Shaping a nanobody against a Rap1a immunity protein

The target is a Rap1a immunity protein domain-containing protein from Leisingera sp. ANG-M7, possibly one domain of it: MIAAALITACSSAAHANNLTGNDLHRMCNQHEGSDLLNSACAFWVIGAWEGMKWGAASVLFVANEGGSAAQINQDVNLILGTCAPESATWEQQTDVFAKYLADHPETRHDSARSLLLASGREAFPCGGTN

The starting binder is a nanobody of 123 residues: QVQLVESGGGLVQAGGSLRLSCAASGSFSSLNAMGWYRQAPGKERELVAAINNVGVARYADSVKGRFTISRDNAKNTVYLQMNSLKPEDTAVYYCNFERLVLAGGRFYDEDYWGKGTPVTVSS

Here is the predicted structure of the unmutated complex.
């Protein structure tokens, strides 16, 4: 009884936390005008980016004896491997991710977070200009 | 939005000790650092010591080995233990609180300063 209840609770949480590129492709590109799916796409993208940025910043705090916000922003971009312009909107970054999913169907079985990073690295690489 | 109250300054003889405290009020869910700066008459304000919310501390070279910064996160209070004080340590000591804010996908600094607490080290 206790084991069955714990398995059920864990299963519900695990499904919510383990999204793939297929799940996000459905939300971002195949929502068929559904406001719910379209909103889920946008909010997931925003939340995932912000979560990864806070995670990187937290590591920089431990590894770095100090730093300005300007230095943190630069270092976070380098850690994540993507350098979106300051003026890039969340709508634009959501569109970038949606296009990446459409263009790379062979990758959609992978973690949605991994594909989000790959999309940013493709669209906004940090190298190649001084 | 963050208020800082310093205490513990005063007059002390060379070779003596003082302990400064700075209590911060407000929201502290962000990554942040607290520290002490000092300004002597006719000089620019300089860093003395700082400590971030995960416990990493740094010191000015002139105070290493004599001063120790520590932090009680439960009380949102930073302490500066000043030992082997010299006349050159005479200054107004200011508490500083700095935090990161994430807005629009970018981090920004927010800085807060105390009013200062004077420390005088007599020969």
């Amino acid at each position: 009884m206790i084991a069955a209840a714990l398995i059920t609770a864990c299963s519900s949480a695990a499904h919510a936390n383990n999204l793939t590129g297929n799940d996000l492709h459905r939300m971002c590109n195949q929502h068929e005008g559904s406001d719910l799916l379209n909103s889920a796409c946008a909010f997931w993208v925003i939340g995932a980016w912000e979560g990864m940025k806070w995670g990187a910043a937290s590591v920089l705090f431990v590894a770095n004896e100090g730093g300005s916000a300007a230095q943190i922003n630069q270092d976070v971009n380098l850690i994540l491997g993507t350098c979106a312009p300051e003026s890039a909107t969340w709508e634009q970054q959501t569109d970038v991710f949606a296009k990446y999913l459409a263009d790379h169907p062979e990758t959609r079985h992978d973690s949605a977070r991994s594909l989000l990073l790959a999309s940013g690295r493709e669209a906004f690489p940090c190298g190649g200009t001084n | 939005q963050v208020q800082l109250v310093e205490s513990g300054g005063g007059l002390v003889q060379a070779g003596g000790s003082l302990r400064l405290s700075c209590a911060a009020s407000g929201s502290f869910s962000s990554l942040n650092a607290m520290g002490w700066y000092r300004q002597a008459p006719g000089k620019e304000r300089e860093l003395v010591a700082a400590i971030n919310n995960v416990g990493v501390a740094r010191y000015a070279d002139s105070v290493k080995g004599r001063f120790t910064i520590s932090r009680d996160n439960a009380k949102n209070t930073v302490y500066l233990q000043m030992n082997s004080l010299k006349p050159e340590d005479t200054a107004v000591y200011y508490c500083n609180f700095e935090r990161l804010v994430l807005a629009g996908g970018r981090f920004y600094d927010e800085d807060y300063w105390g009013k200062g607490t004077p420390v005088t080290v007599s020969s």

The site on the target takes in a helical stretch from E50 to V62, including the aromatic W54 and F61, a loop from E65 to S68, and another helical stretch from A69 to N77, along with A84, E86 and W90. Numbering is sequential along each chain and follows no antibody scheme. Nothing here was tested at the bench; every structure and every effect on binding comes from computation.

We begin in the binder's CDR2, where N52 rests on target F61 and hydrogen-bonds to its backbone. Does N52→T weaken predicted binding? No, it is about unchanged, and the starting design remains the running best. Threonine keeps the packing but loses the hydrogen bond, which suggests that this bond contributes little here.

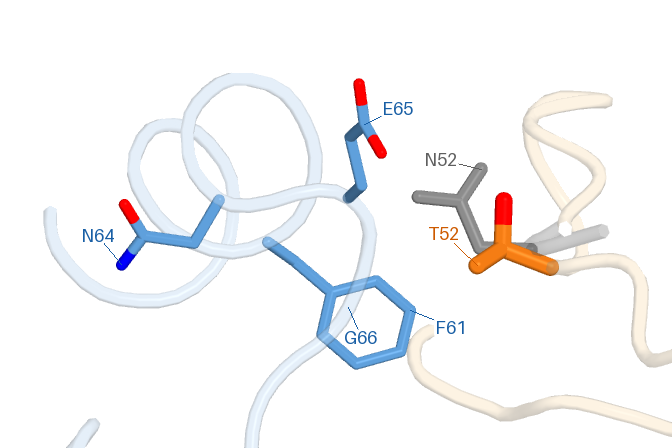
N52→T near target F61, E65 and G66, with the old side chain gray, the new one orange and the target's residues blue. Throughout, dashed lines are the polar contacts of just the one model drawn; only those that persist from model to model count as bonds in the text.

In CDR3, binder A103 has no steady partner, while D109 lies against target S68 and A69 and hydrogen-bonds to the A69 backbone. What should we expect of A103→R/D109→E? Binding is likely comparable to the running best, so neither is kept. R103 finds no lasting contact either, and E109 reproduces the aspartate's contacts. A slightly longer acid seems able to do the same job.

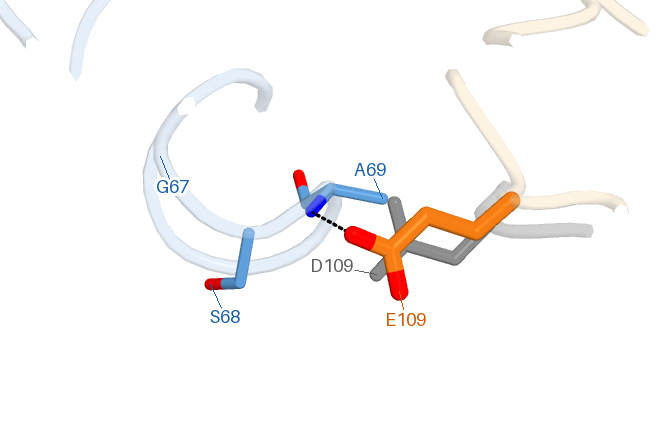
D109→E beside target G67, S68 and A69.

Binder L31, in CDR1, sits against target W54, A57, S58 and F61. Binder F107 lies among target K53, W54, A57, I72 and N73, with a backbone hydrogen bond to N73. Which way does predicted affinity move with L31→M/F107→M? Downward. The model cannot place this binder reliably, so there are no new contacts to read. Flexible methionines may fill these spaces less well, though we cannot apportion the loss.

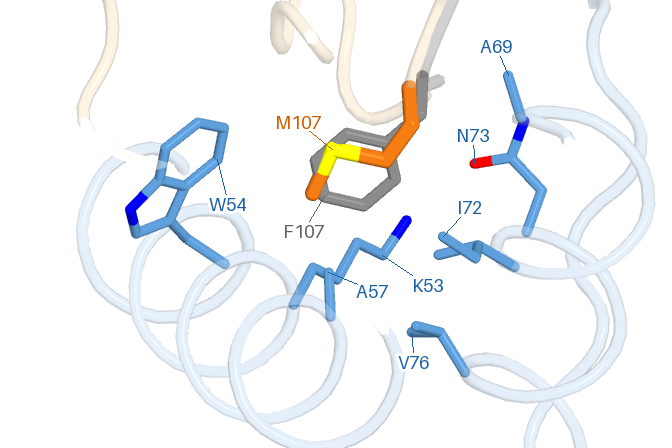
F107→M among target K53, W54, A57, I72 and N73.

Take the same two binder residues, which both touch target W54 and A57. Does L31→V/F107→L make a weaker binder in the model? Yes, weaker, and again the binding geometry is uncertain. Both replacements are hydrophobic but smaller, so greasiness alone appears insufficient, and shape probably matters at one or both positions.

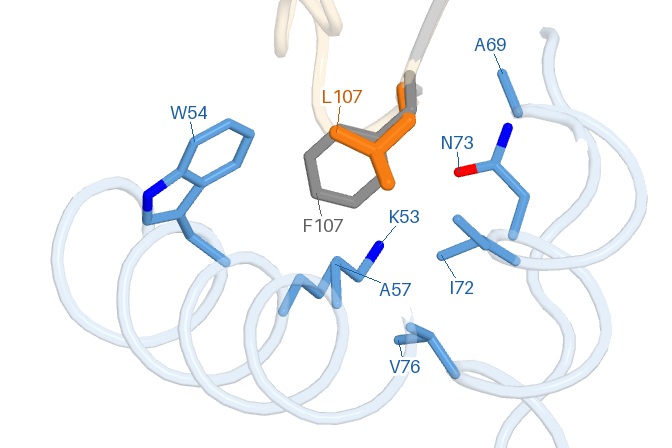
F107→L with target W54, A57, I72 and N73 around it.

Binder E98 only grazes target G67, whereas R106 packs against target N73 and E86 and forms a salt bridge with E86. How is E98→H/R106→Y expected to compare? Binding is likely much improved, and this becomes the running best. H98 still only grazes G67. Y106 lies against N73 and E86 without the salt bridge, and binder N52 loses its hold on target F61. A rigid ring may suit this surface better than a flexible arginine, or removing the acid at 98 may help near the target's glutamates. Neither substitution can claim the credit alone.

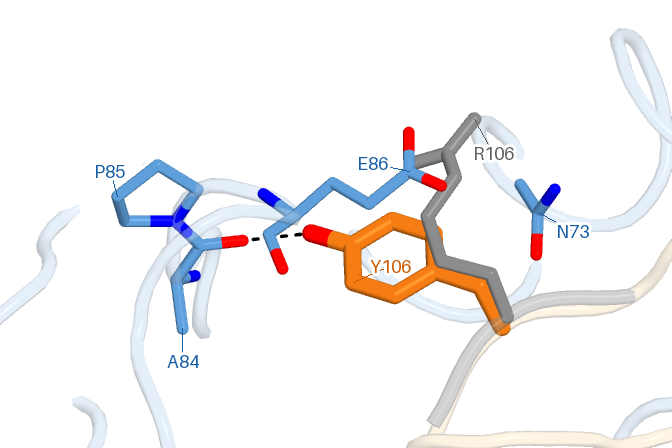
R106→Y beside target N73, A84, P85 and E86.

Binder R58 now just brushes target E65, and L100 nestles against target F61, A69 and I72. Where does computed affinity go with R58→I/L100→Q? Sharply downward, with no dependable model of the complex. A polar amide is a plausible misfit among those hydrophobic side chains, although the loss of the arginine may contribute too.

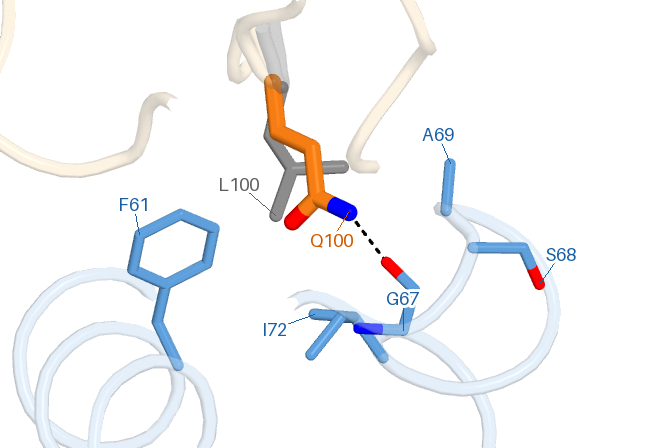
L100→Q near target F61, A69 and I72.

Binder Y106 covers target N73 and E86, and its neighbour F107 reaches between the helices carrying target W54 and I72. Does Y106→T/F107→Q weaken modelled binding? Yes, greatly, and no convincing arrangement of the two proteins emerges. Two rings have given way to smaller polar groups, probably leaving too little hydrophobic surface to bury. Each replacement of F107 has now fared poorly, but always in company with another substitution.

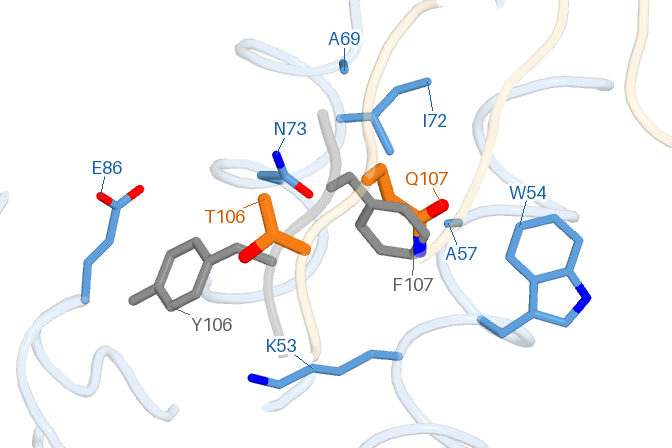
Y106→T/F107→Q with target K53, W54, I72, N73 and E86.

The backbone of binder G105 hydrogen-bonds to target E50 and K53, while D109 holds target S68 and A69. What is the forecast for G105→A/D109→Y? Binding is likely impaired. A105 keeps the bond to K53 and touches target W90, but lets go of E50. Y109 adds packing on target F61 and bonds to the backbone of G67 in place of A69. Elsewhere, binder L100 trades target A69 for W54, Y106 gains a hydrogen bond to target N77, and V56 leaves target E65. The new contacts apparently fail to repay the loss of the glycine, the acid, or both.

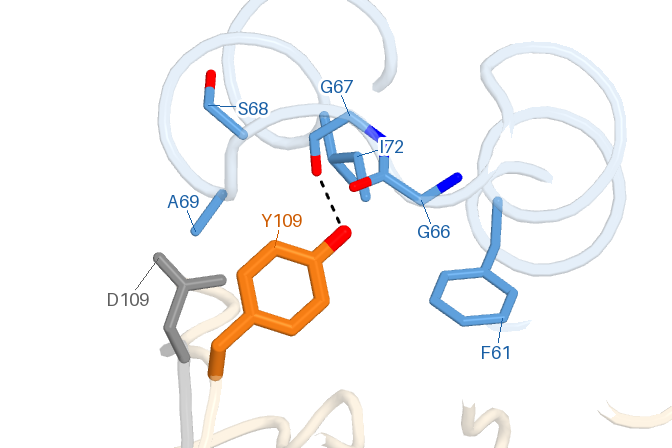
D109→Y near target F61, G67, S68 and A69.

Now consider binder D109 alone, with its hydrogen bond to the target's A69 backbone. In which direction does D109→N move predicted affinity? Downward. Asparagine keeps that bond and the packing on A69, but loses S68. Since the two side chains are nearly the same shape, charge is the likely difference. A69 lies at the start of a helix, where exposed backbone NH groups generally welcome a carboxylate, which would also explain why glutamate was tolerated.

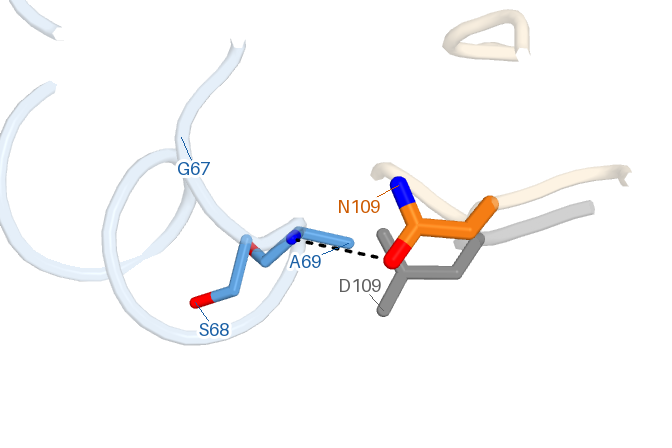
D109→N beside target G67, S68 and A69.

Back in CDR2, binder V54 touches target V62. Is V54→F predicted to bind more weakly? No, more strongly, and it joins the running best. The phenylalanine spans both F61 and V62. Binder N52 also regains its packing and hydrogen bond with target F61 and adds a bond to the E65 backbone. The larger ring probably covers more of this hydrophobic patch and helps seat the loop.

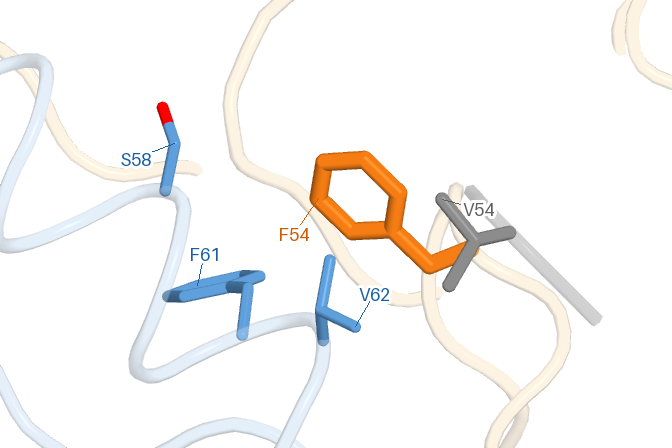
V54→F next to target S58, F61 and V62.

Binder D109 still sits against target S68 and A69, bonded to the A69 backbone. What outcome should we expect from D109→M? Likely poorer binding. Methionine loses the hydrogen bond and only skims target G67, A69 and I72. Binder L100 shifts from target A69 to W54, F107 picks up target V76, and V56 slips off target E65. A nonpolar chain seems a poor substitute for an acid facing backbone.

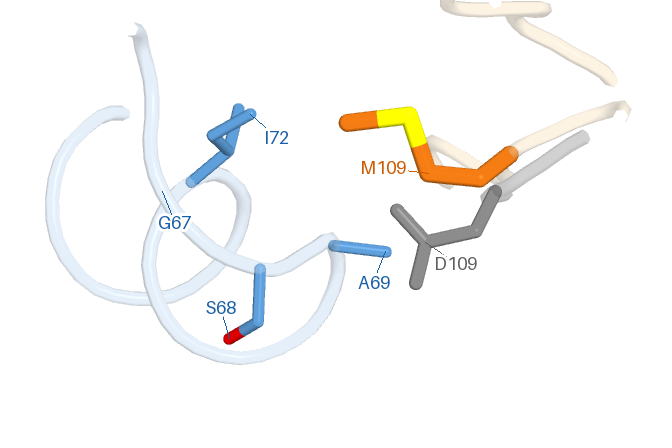
D109→M near target G67, S68, A69 and I72.

In the running best, binder R58 now forms a salt bridge with target E65, and L100 packs against target F61, A69 and I72. Which way does modelled affinity go with R58→L/L100→I? Down. L58 still touches E65 but cannot pair with its charge, and binder N52 loses its bond to the E65 backbone. I100 keeps the leucine's partners. The weakened hold on E65 is the visible cost, though isoleucine's different branching may also fit less well.

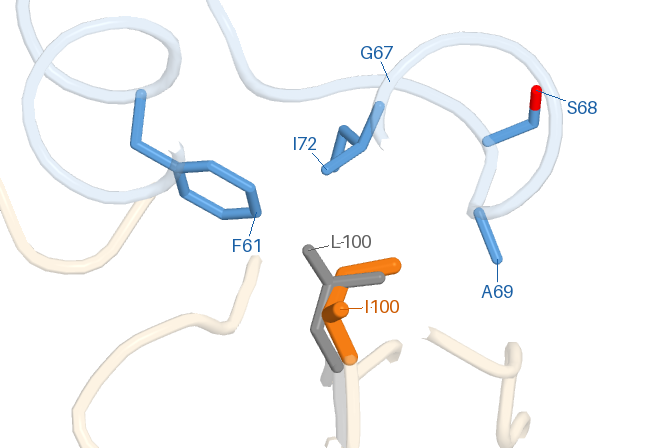
L100→I against target F61, A69 and I72.

Binder L31 lies on target W54, A57, S58 and F61, and R58 pairs with target E65. Does L31→F/R58→L weaken computed binding? Yes, by a wide margin. F31 loses target A57, L58 hardly reaches E65, and binder N52 gives up its bonds to the F61 and E65 backbones. The previous round also had R58→L and lost less, hinting that the ring is too bulky at 31, although neither round isolates it.

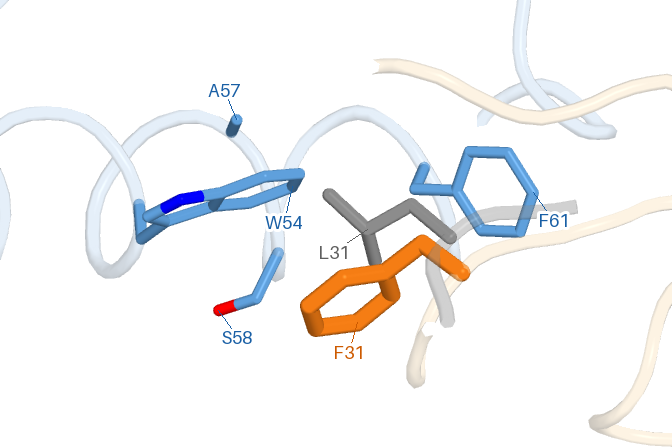
L31→F with target W54, A57, S58 and F61.

Return to binder L100, between target F61, A69 and I72. How is L100→W expected to fare? Binding is likely reduced. Tryptophan keeps F61 and A69 and both touches G67 and hydrogen-bonds to its backbone, but loses I72. It appears to sit out toward the target's loop, and the new bond does not seem to make up for leucine's fit.

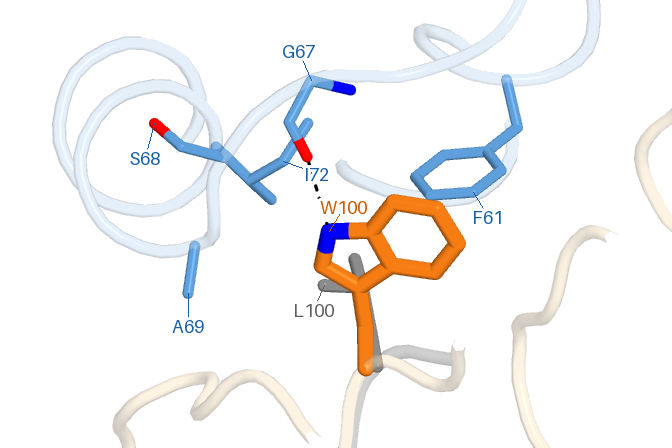
L100→W near target F61, G67, A69 and I72.

Binder N53 makes only glancing contact with target F61, which L100 packs against along with A69 and I72. Where does predicted affinity move with N53→L/L100→M? Far downward. Yet L53 now rests on F61, and M100 keeps the leucine's partners and adds target S68. Binder N52 loses its bond to the target's E65 backbone, but the contacts do not explain so large a drop.

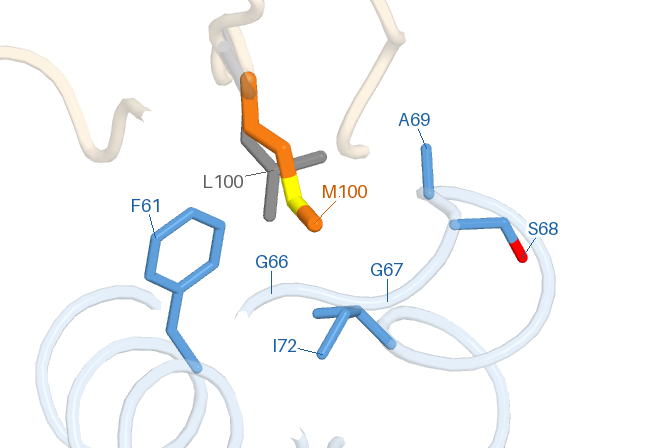
L100→M among target F61, S68, A69 and I72.

Binder G104 lies at the fringe of target E50 and W90, while Y108 packs on target E86 and hydrogen-bonds to it. Does G104→V/Y108→W give a weaker predicted binder? It does. V104 stays at the fringe, and W108 keeps the packing without the hydrogen bond. The tyrosine's hydroxyl may be what suits E86, and valine may also restrict a backbone that glycine leaves free to turn.

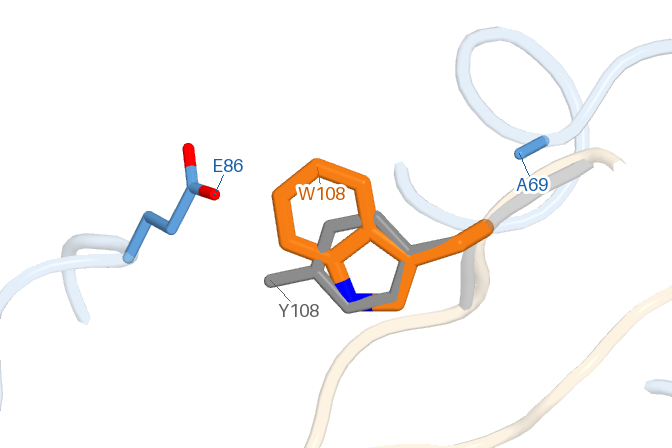
Y108→W near target A69 and E86.

With binder G104 skirting target E50 and W90, and D109 on target S68 and A69, what do we expect of G104→K/D109→Q? Binding is likely impaired. The lysine forms no salt bridge with E50 and remains peripheral. Q109 keeps A69 and its backbone bond but loses S68, as asparagine did, and binder N52 loses its bond to target E65. This fits a preference for an acid at 109, though the glycine's loss could share the blame.

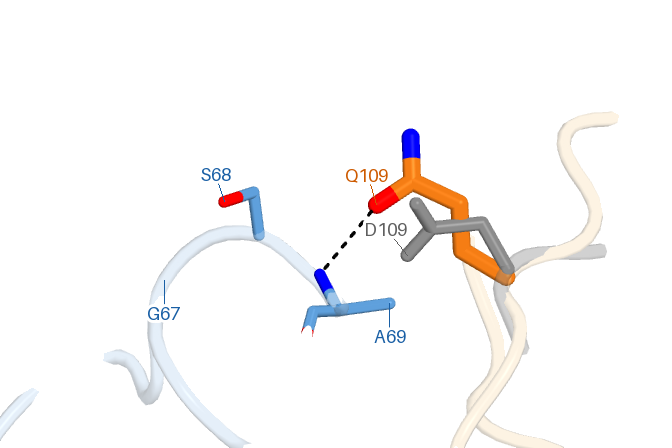
D109→Q beside target G67, S68 and A69.

Binder A33, in CDR1, and binder A57, in CDR2, have no steady contact with the target. Which way does computed affinity move with A33→S/A57→P? Upward, and the pair enters the running best. S33 still has no steady partner, and P57 merely brushes target E65, so direct contacts do not account for the gain. Proline might stiffen CDR2 in a useful shape, but that is conjecture, and the serine's part is unknown.

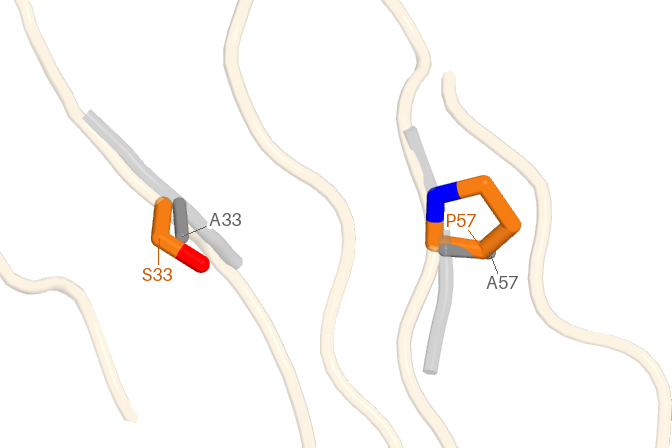
A33→S/A57→P, with no target residue close enough to be drawn.

The best design overall carries A33→S/V54→F/A57→P/E98→H/R106→Y. It is predicted to bind far better than the start, and its interface is modelled with confidence.

Its sequence is: QVQLVESGGGLVQAGGSLRLSCAASGSFSSLNSMGWYRQAPGKERELVAAINNFGVPRYADSVKGRFTISRDNAKNTVYLQMNSLKPEDTAVYYCNFHRLVLAGGYFYDEDYWGKGTPVTVSS

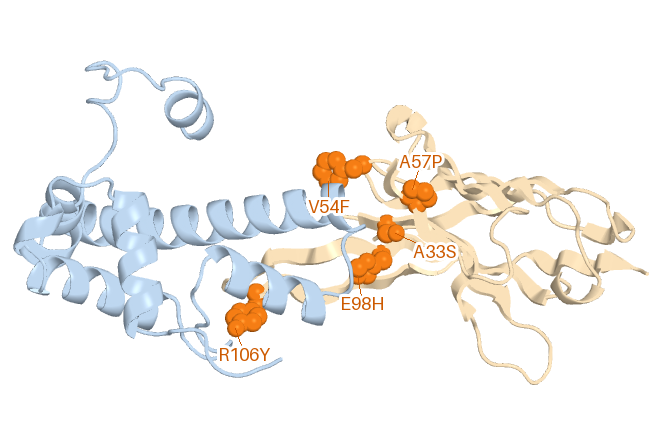
The whole final complex, with the target pale blue, the binder pale orange and the side chains that differ from the start shown as orange spheres.

So what does this target want from a binder? The predictions favor a closely fitted hydrophobic core: binder L31 against target W54 and F61, L100 against F61, A69 and I72, F107 between W54 and I72, and a phenylalanine at binder position 54 over F61 and V62. Binder L102, never varied, also rests on target E50 and W54.

Around that core, they favor an acid at binder 109 facing the target's A69 backbone, and tyrosines at 106 and 108 beside target E86, the former tested together with H98. Binder R58 is worth keeping near target E65, although it ends up packing there without the salt bridge, and S33 and P57 are favored as a pair.

They argue against neutral residues at binder 109, against resizing the leucines at 31 and 100 or making the core polar, and against giving up the ring at 107 or the glycines at 104 and 105. Much of that evidence comes from paired substitutions, and it is firmest at 100 and 109, where single changes show that gaining or keeping a hydrogen bond is not enough if shape or charge is lost.